Student: Which part of the target does this binder cover? The target is a bacterial transcriptional regulator of the BlaI/MecI/CopY family, and the binder is a nanobody, numbered in plain order along its chain.
Target sequence: MKELTKAEEQIMQILWEIKKGFIKDIADGFPDPKPANTTISTVVKILETKGFINHNVYGKIHEYYPAINKEAYTKAFMGNIVKNYFSNSYQKMVSFFARDKEVTIEEMEQMMNILKEEMQKRKRRPNAL
Starting binder sequence: QVQLVEYGGGSVQAGGYLRLSCVASGSNFSIYLMGWYRQAPGKERELVASIIADGTTDYADSVKGRFTISRDNAKNTVYLQMNSLKPEDTAVYYCAAIDLEDLLAGYWGQGTQVTVSS

Computed backbone of the complex, before any changes:
Amino acid sequence: MKELTKAEEQIMQILWEIKKGFIKDIADGFPDPKPANTTISTVVKILETKGFINHNVYGKIHEYYPAINKEAYTKAFMGNIVKNYFSNSYQKMVSFFARDKEVTIEEMEQMMNILKEEMQKRKRRPNAL
Amino acid sequence: QVQLVEYGGGSVQAGGYLRLSCVASGSNFSIYLMGWYRQAPGKERELVASIIADGTTDYADSVKGRFTISRDNAKNTVYLQMNSLKPEDTAVYYCAAIDLEDLLAGYWGQGTQVTVSS
């Protein structure tokens, strides 16, 4: 999956939230001062070329929507973090966060229960993705 | 960080002209979208004109043909030439800069008053 610049990700975050929109709708998702519509359009064209955005045609204007959903992007992004900072080990990543002083014992217990529940689901459906 | 200072505001009769300038300091001028916004009493700020480093401009419909935005990279300065001024152009005019690499990072000047008398 191709990397996003900060500006590209900011536009994707807006588009994932609004689900679809014209250039004006995307611009309206920014605080003031809002980027000019021409600036938004330029970055959207780059995102189309990268395969992150598609459009519907309504006469001369385009309505844009994500081609890659937020969950798919998040999986790829987190996969790179695990690869680059945790030696491809989810155990090391979990250990890193579990040793954080701001994580309480109650939160650790909740995390353990989530993992246990997911393991039980996979035992019932071993071919489920 | 960018600091922006506007100059050139004042009072003028309808049909007159003014030239505003905005001097930017404290960072690389070329990465910013530079813009002029205005706020009339009781109204929201609105985009008037913007310009990026490659010279691409954008204008509000209400000022097209009357206002011209330009930039001088050697002086880190953006200008707004305002011709054929109307009483409706009366507002506080703000210089703004938006980081083209971080579209949530925007900066405002202090504003300069433009008053157009009928």

Tutor: It covers a proline-rich loop and the helix faces beside it. The loop supplies F30, P31, D32, P33, K34, P35 and A36 of the target; the helices add K6, A7, Q10, I11, T38 and T39. Most of that is greasy, with a positive charge at K6.

On the binder, CDR3 does most of the work. I98 lies against P33, K34 and P35, L103 reaches A7, I11, F30 and P35, and L104 covers Q10, F30 and P31. D102 forms a salt bridge with K6 and a hydrogen bond to Q10, while the backbone of L103 also hydrogen-bonds to Q10. A96 adds a contact with P33. From the framework, Y37 and W108 both press on P33; W108 also meets D32, and the side chain of Y37 hydrogen-bonds to the backbone of K34. In CDR2, D58 sits against T38.

Nothing here has been tested at the bench: the structures are computed, and each effect is called from how favorably a structure prediction model rates the interface.

Student: The first step is G106F, near the end of CDR3. What does a large aromatic do there?

Tutor: The substitution is expected to leave binding about unchanged, so the start remains the current lead. G106 only grazes P33 of the target, whereas F106 rests firmly on it. Yet A96 and I98 lose their contacts with P33, and W108 loses D32. The new ring probably takes over space that its neighbors were using, so gains and losses roughly cancel.

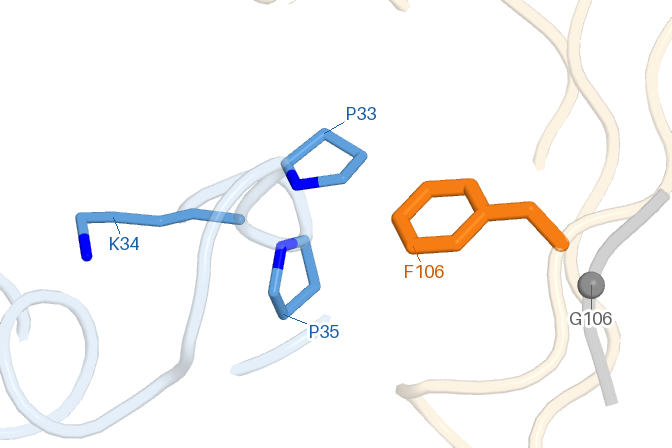
G106F, with the old side chain in gray, the new one in orange and target residues P33, K34 and P35 in blue; the old binder is laid onto the new pose. Here and below, any dashes link polar atoms that lie close in one sampled model; the description keeps to bonds found in a majority of the models.

Student: Next is E101T, also in CDR3. Does replacing the acid matter?

Tutor: It is expected to hurt, and the current lead stays as it was. E101 makes only light contact with K6 and A7 of the target, and with T101 the model no longer places the binder with confidence. Threonine has no charge, so a likely loss is the mild attraction between an acid and the positive K6.

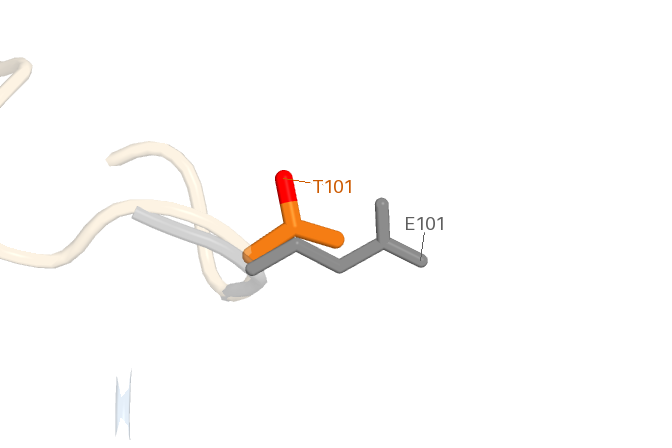
E101T, where no target residue is close enough to be drawn.

Student: What about Y107R, at the far end of CDR3?

Tutor: The modelled interaction gets much weaker, and the substitution is dropped. Y107 merely brushes P33, and R107 leaves the model without a settled arrangement. So slight a contact doesn't explain so large a drop. Swapping an aromatic for a charged, flexible chain may disturb the loop itself, but that is a guess.

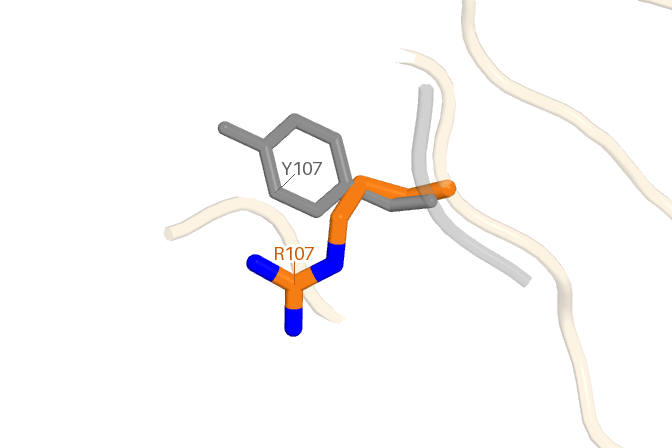
Y107R, where no target residue is close enough to be drawn.

Student: I98P swaps one hydrophobic residue for another, in the first half of CDR3. How does it fare?

Tutor: It is expected to be a far weaker binder, so I98 stays. Isoleucine lies along P33, K34 and P35 of the target; with P98, no reliable placement is predicted. Proline is hydrophobic too, but it restricts the backbone, which probably keeps the loop from holding its shape.

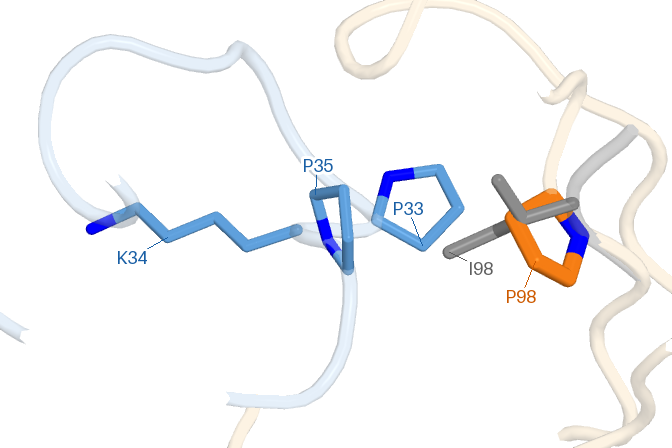
I98P, laid onto the earlier design's pose, with target residues P33, K34 and P35.

Student: T57A moves to CDR2. Is there anything for it to change?

Tutor: Yes: the variant is expected to be a stronger binder, and it becomes the current lead. Neither T57 nor A57 has a steady contact with the target, so any benefit must be indirect. What does appear is a contact between L33, in CDR1, and P35 of the target. The smaller alanine may let the binder settle slightly differently, though the contacts can't prove it.

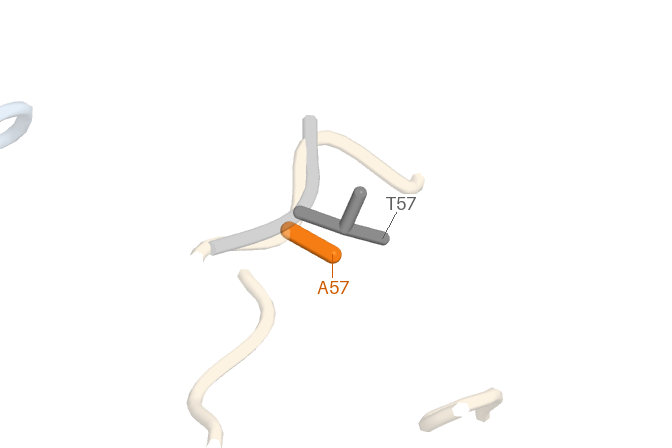
T57A, where no target residue is close enough to be drawn.

Student: With A57 in place, the next step is D58S, right beside it. What happens?

Tutor: Hardly any change in binding is predicted, and the current lead keeps D58. The aspartate packs against T38 of the target and hydrogen-bonds to it; S58 has no lasting contact. Losing both at so little cost suggests that this contact contributes little.

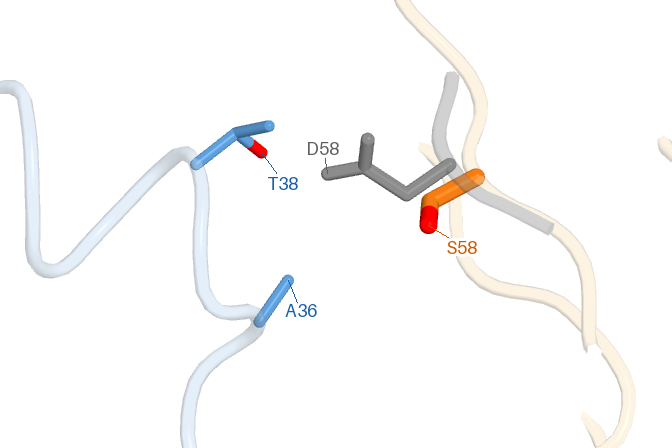
D58S, with target residues A36 and T38.

Student: Then L33F, in CDR1. Would a bigger hydrophobic residue cover more?

Tutor: The model expects it to hurt badly, so L33 is kept. Leucine packs on P35 of the target, but F33 gives no dependable pose. The ring is bulkier and more rigid than leucine, and there is probably no room for it here.

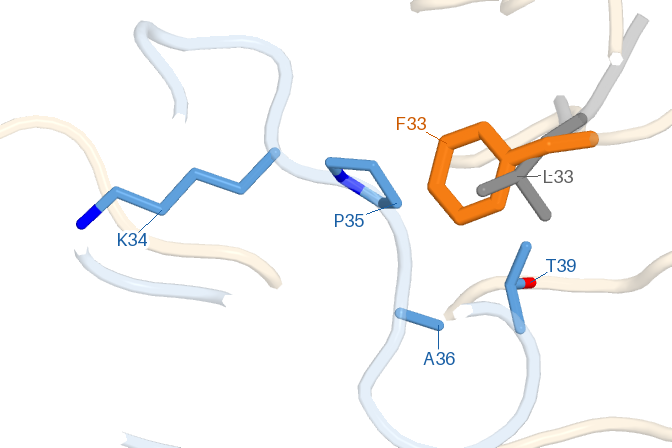
L33F, with target residues K34, P35, A36 and T39.

Student: And L33I, which keeps the size about the same?

Tutor: This too is predicted to be a weaker binder, though the drop is smaller than with phenylalanine, and the lead stands. I33 still packs on P35 and even adds T39, so the contact list doesn't account for the loss. Isoleucine branches closer to the backbone than leucine does, and that difference in shape may be what fits poorly.

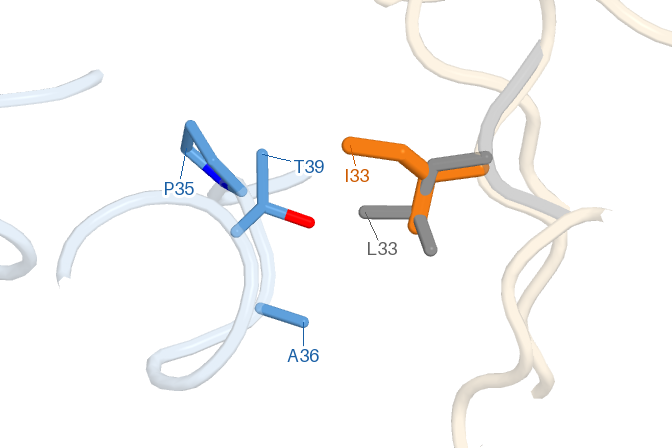
L33I, with target residues P35, A36 and T39.

Student: Back in CDR2, D58L puts a greasy side chain where the acid was. Does it find a partner?

Tutor: It does, but in the wrong place for this binding mode: the modelled interaction gets much weaker, and D58 stays. Instead of T38, L58 meets T42, K45 and I46 of the target, because the whole pose has changed. A hydrophobic residue here may favor a different, poorer way of docking.

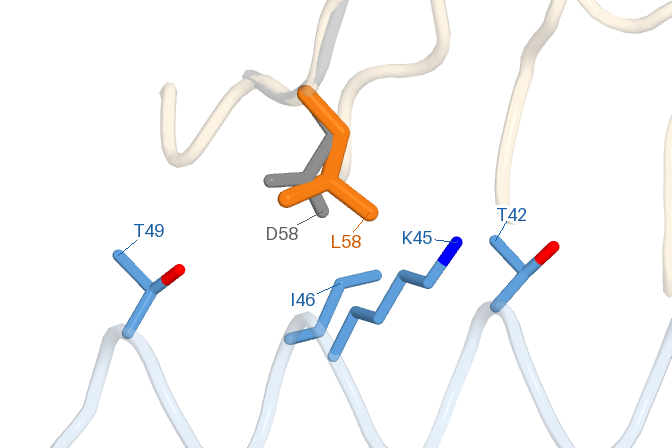
D58L, with the old binder laid onto the new pose and target residues T42, K45, I46 and T49.

Student: G106S returns to the glycine near the end of CDR3, with a much smaller addition than phenylalanine. What is the effect?

Tutor: It is expected to be a far weaker binder, and G106 is retained. The glycine grazes P33 of the target, while S106 lightly touches T39 instead. Size can't be the reason, since the much larger phenylalanine was roughly neutral at this position. The contacts leave the result unexplained.

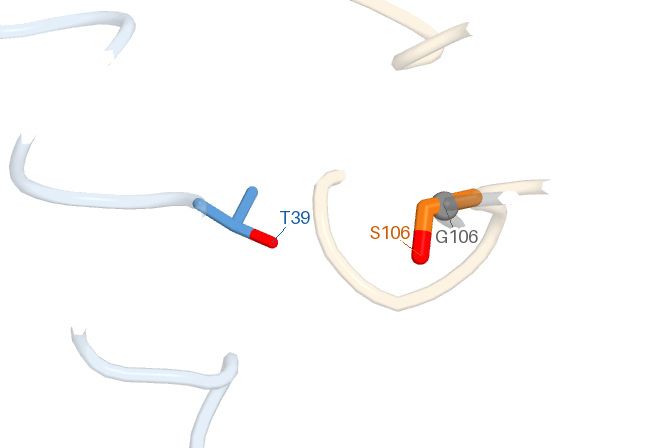
G106S, with the old binder laid onto the new pose and target residue T39.

Student: E101D keeps the charge but shortens the side chain. Does length count?

Tutor: Apparently not much: binding is predicted to stay about level, and the lead is unchanged. D101 keeps the same light touch on K6 and A7 as E101. Since threonine was predicted to hurt here, the negative charge near K6 may matter more than the reach.

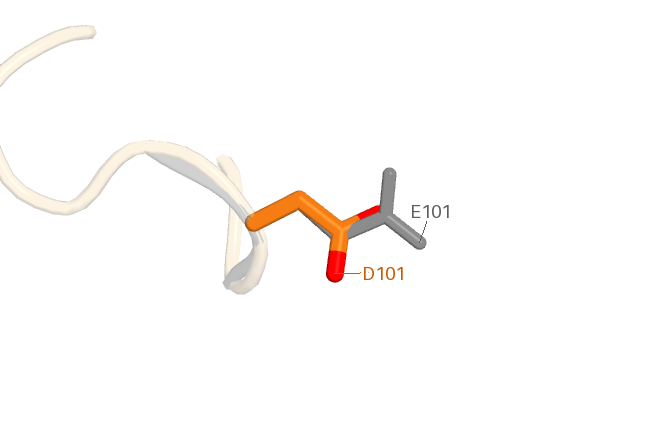
E101D, where no target residue is close enough to be drawn.

Student: L104S replaces a hydrophobic residue in CDR3 with a small polar one. How does that go?

Tutor: It is expected to hurt severely, so L104 remains. Leucine covers Q10, F30 and P31 of the target, and with S104 the predicted placement becomes unreliable. Serine is too small and polar to replace that greasy cover, which is the probable cause.

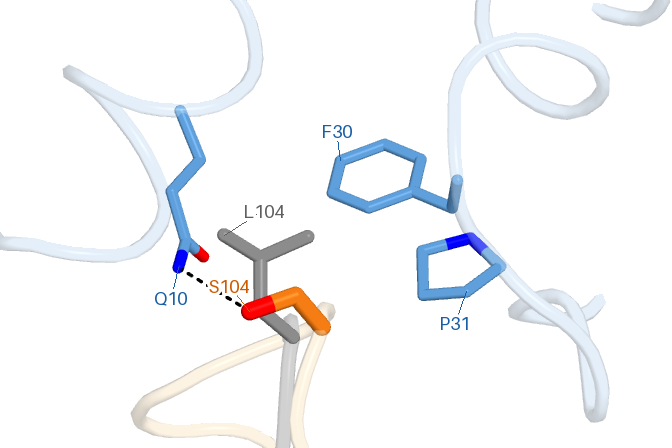
L104S, with target residues Q10, F30 and P31.

Student: D58Y tries an aromatic in CDR2. Any better than leucine there?

Tutor: No, this is also predicted to be a much weaker binder, and the lead keeps D58. The packing and hydrogen bond with T38 disappear, and Y58 finds no lasting contact in their place. Serine loses them too at almost no cost, so the tyrosine's bulk is the likelier problem.

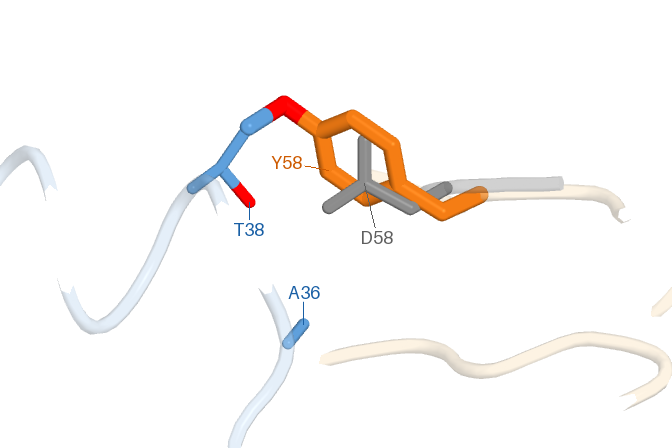
D58Y, with target residues A36 and T38.

Student: L104M keeps position 104 hydrophobic. Is that enough?

Tutor: Enough to hold level: no real change in binding is expected, and the lead stays with leucine. M104 keeps Q10, F30 and P31 and adds I14 of the target. Both side chains are hydrophobic and of similar size, which fits the even result, and the extra contact brings no visible gain.

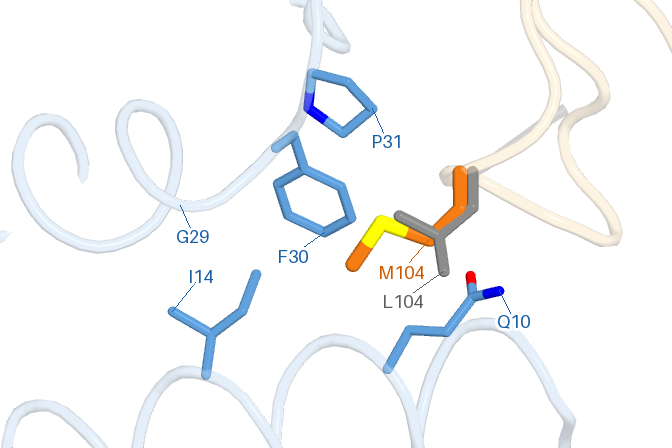
L104M, with target residues Q10, I14, G29, F30 and P31.

Student: D102W takes the acid in the middle of CDR3 and makes it a large aromatic. What follows?

Tutor: The modelled interaction gets far weaker, and D102 is kept. The aspartate forms a salt bridge with K6 of the target and a hydrogen bond to Q10; W102 yields no trustworthy pose. Tryptophan has no negative charge to pair with the lysine, and its bulk may also be a burden.

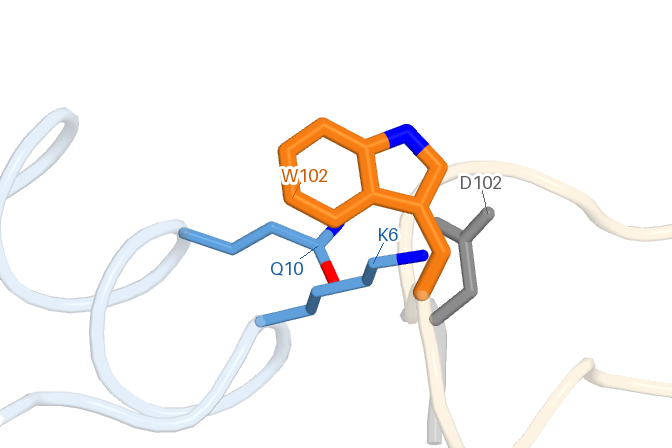
D102W, with target residues K6 and Q10.

Student: I98V trims a single carbon in CDR3. Can so small a substitution register?

Tutor: It can: this is expected to be a stronger binder, and the current lead now carries both T57A and I98V. V98 keeps P33 and K34 of the target but gives up P35, while Y37 gains a contact with D32. The slimmer side chain perhaps lets the surroundings pack a little better.

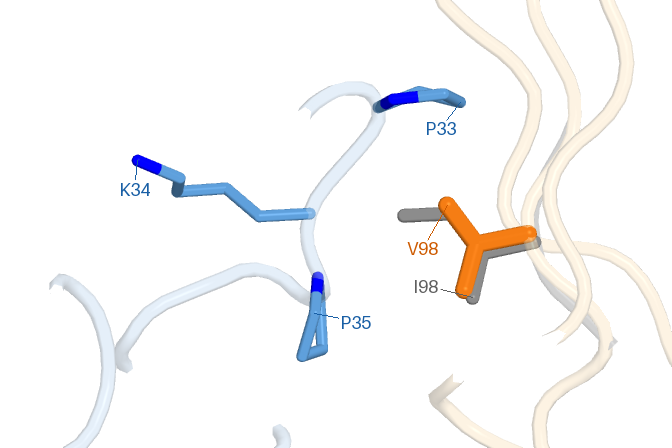
I98V, with target residues P33, K34 and P35.

Student: On that lead, E101W puts a large aromatic beside K6. What is the prediction?

Tutor: A weaker binder, so E101 stays. W101 touches K6 and A7 as lightly as the glutamate does, so its extra size buys no firmer contact. The lost negative charge is again a reasonable suspect, as with threonine.

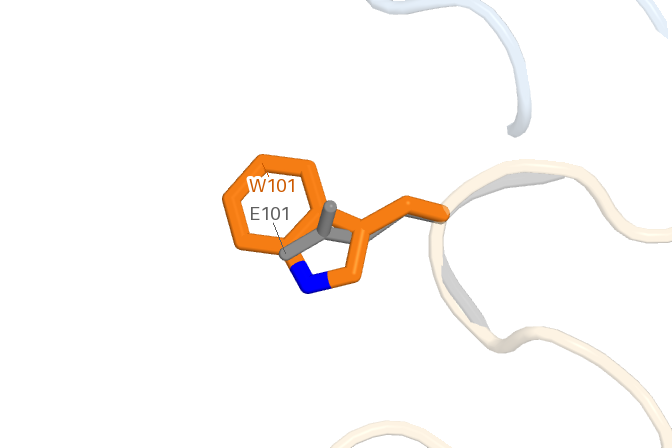
E101W, where no target residue is close enough to be drawn.

Student: And L104P, back at the CDR3 leucine?

Tutor: It is expected to hurt greatly, and the lead is unchanged. L104 rests on Q10, F30 and P31 of the target, and P104 leaves no pose the model trusts. Proline's stiff backbone is the likely culprit, as it may be at position 98.

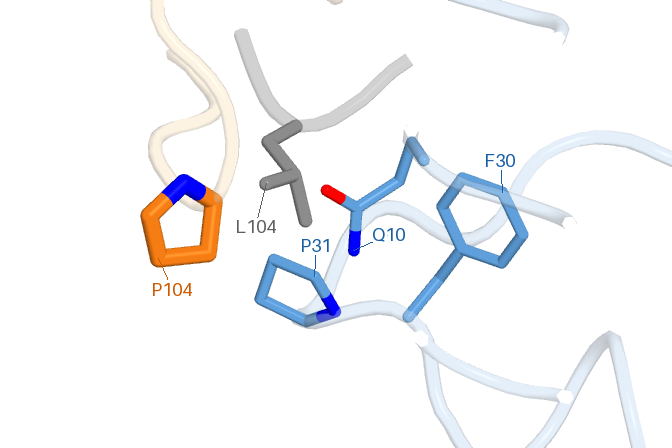
L104P, with target residues Q10, F30 and P31.

Student: So which design comes out on top?

Tutor: The one carrying T57A and I98V, which is predicted to be a far stronger binder than the start. In its model, L33 packs on P35 and A36 of the target, and Y37 reaches both D32 and P33.
Final binder sequence: QVQLVEYGGGSVQAGGYLRLSCVASGSNFSIYLMGWYRQAPGKERELVASIIADGTADYADSVKGRFTISRDNAKNTVYLQMNSLKPEDTAVYYCAAVDLEDLLAGYWGQGTQVTVSS

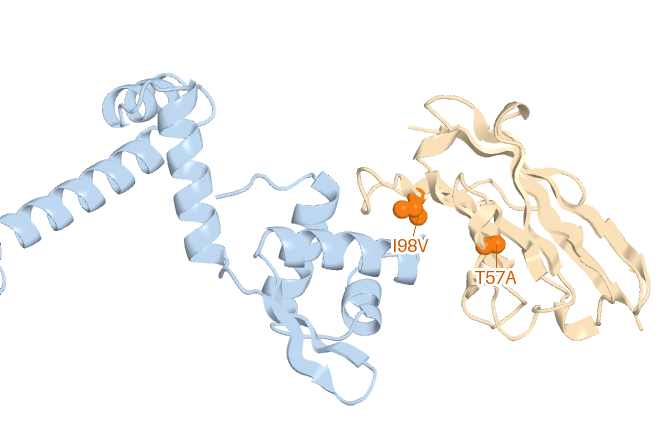
The whole final complex, with the target in pale blue, the binder in pale orange and the side chains that differ from the start as orange spheres.

Student: What does this target want from a binder, then?

Tutor: The predictions favor a hydrophobic CDR3 against the proline-rich loop, anchored by an acid. Position 104 needs a flexible hydrophobic side chain, leucine or methionine, over Q10, F30 and P31. Position 98 suits a branched one, with valine favored over isoleucine against P33 and K34. Proline is best avoided at both. At 102, aspartate pairs with K6 and Q10, though tryptophan is the only alternative tried. An acid also looks preferable at 101, where either length serves.

In CDR1, leucine at 33 is favored over phenylalanine and isoleucine. In CDR2, alanine at 57 helps without touching the target, and 58 accepts aspartate or serine but not the bulky leucine or tyrosine. Y107 is best left alone, on the evidence of arginine only. Position 106 gives no clean rule: glycine and phenylalanine come out level, while serine is much worse. Y37, A96, L103 and W108 also carry contacts in the final model, but none was varied, so their importance is inferred from those contacts alone.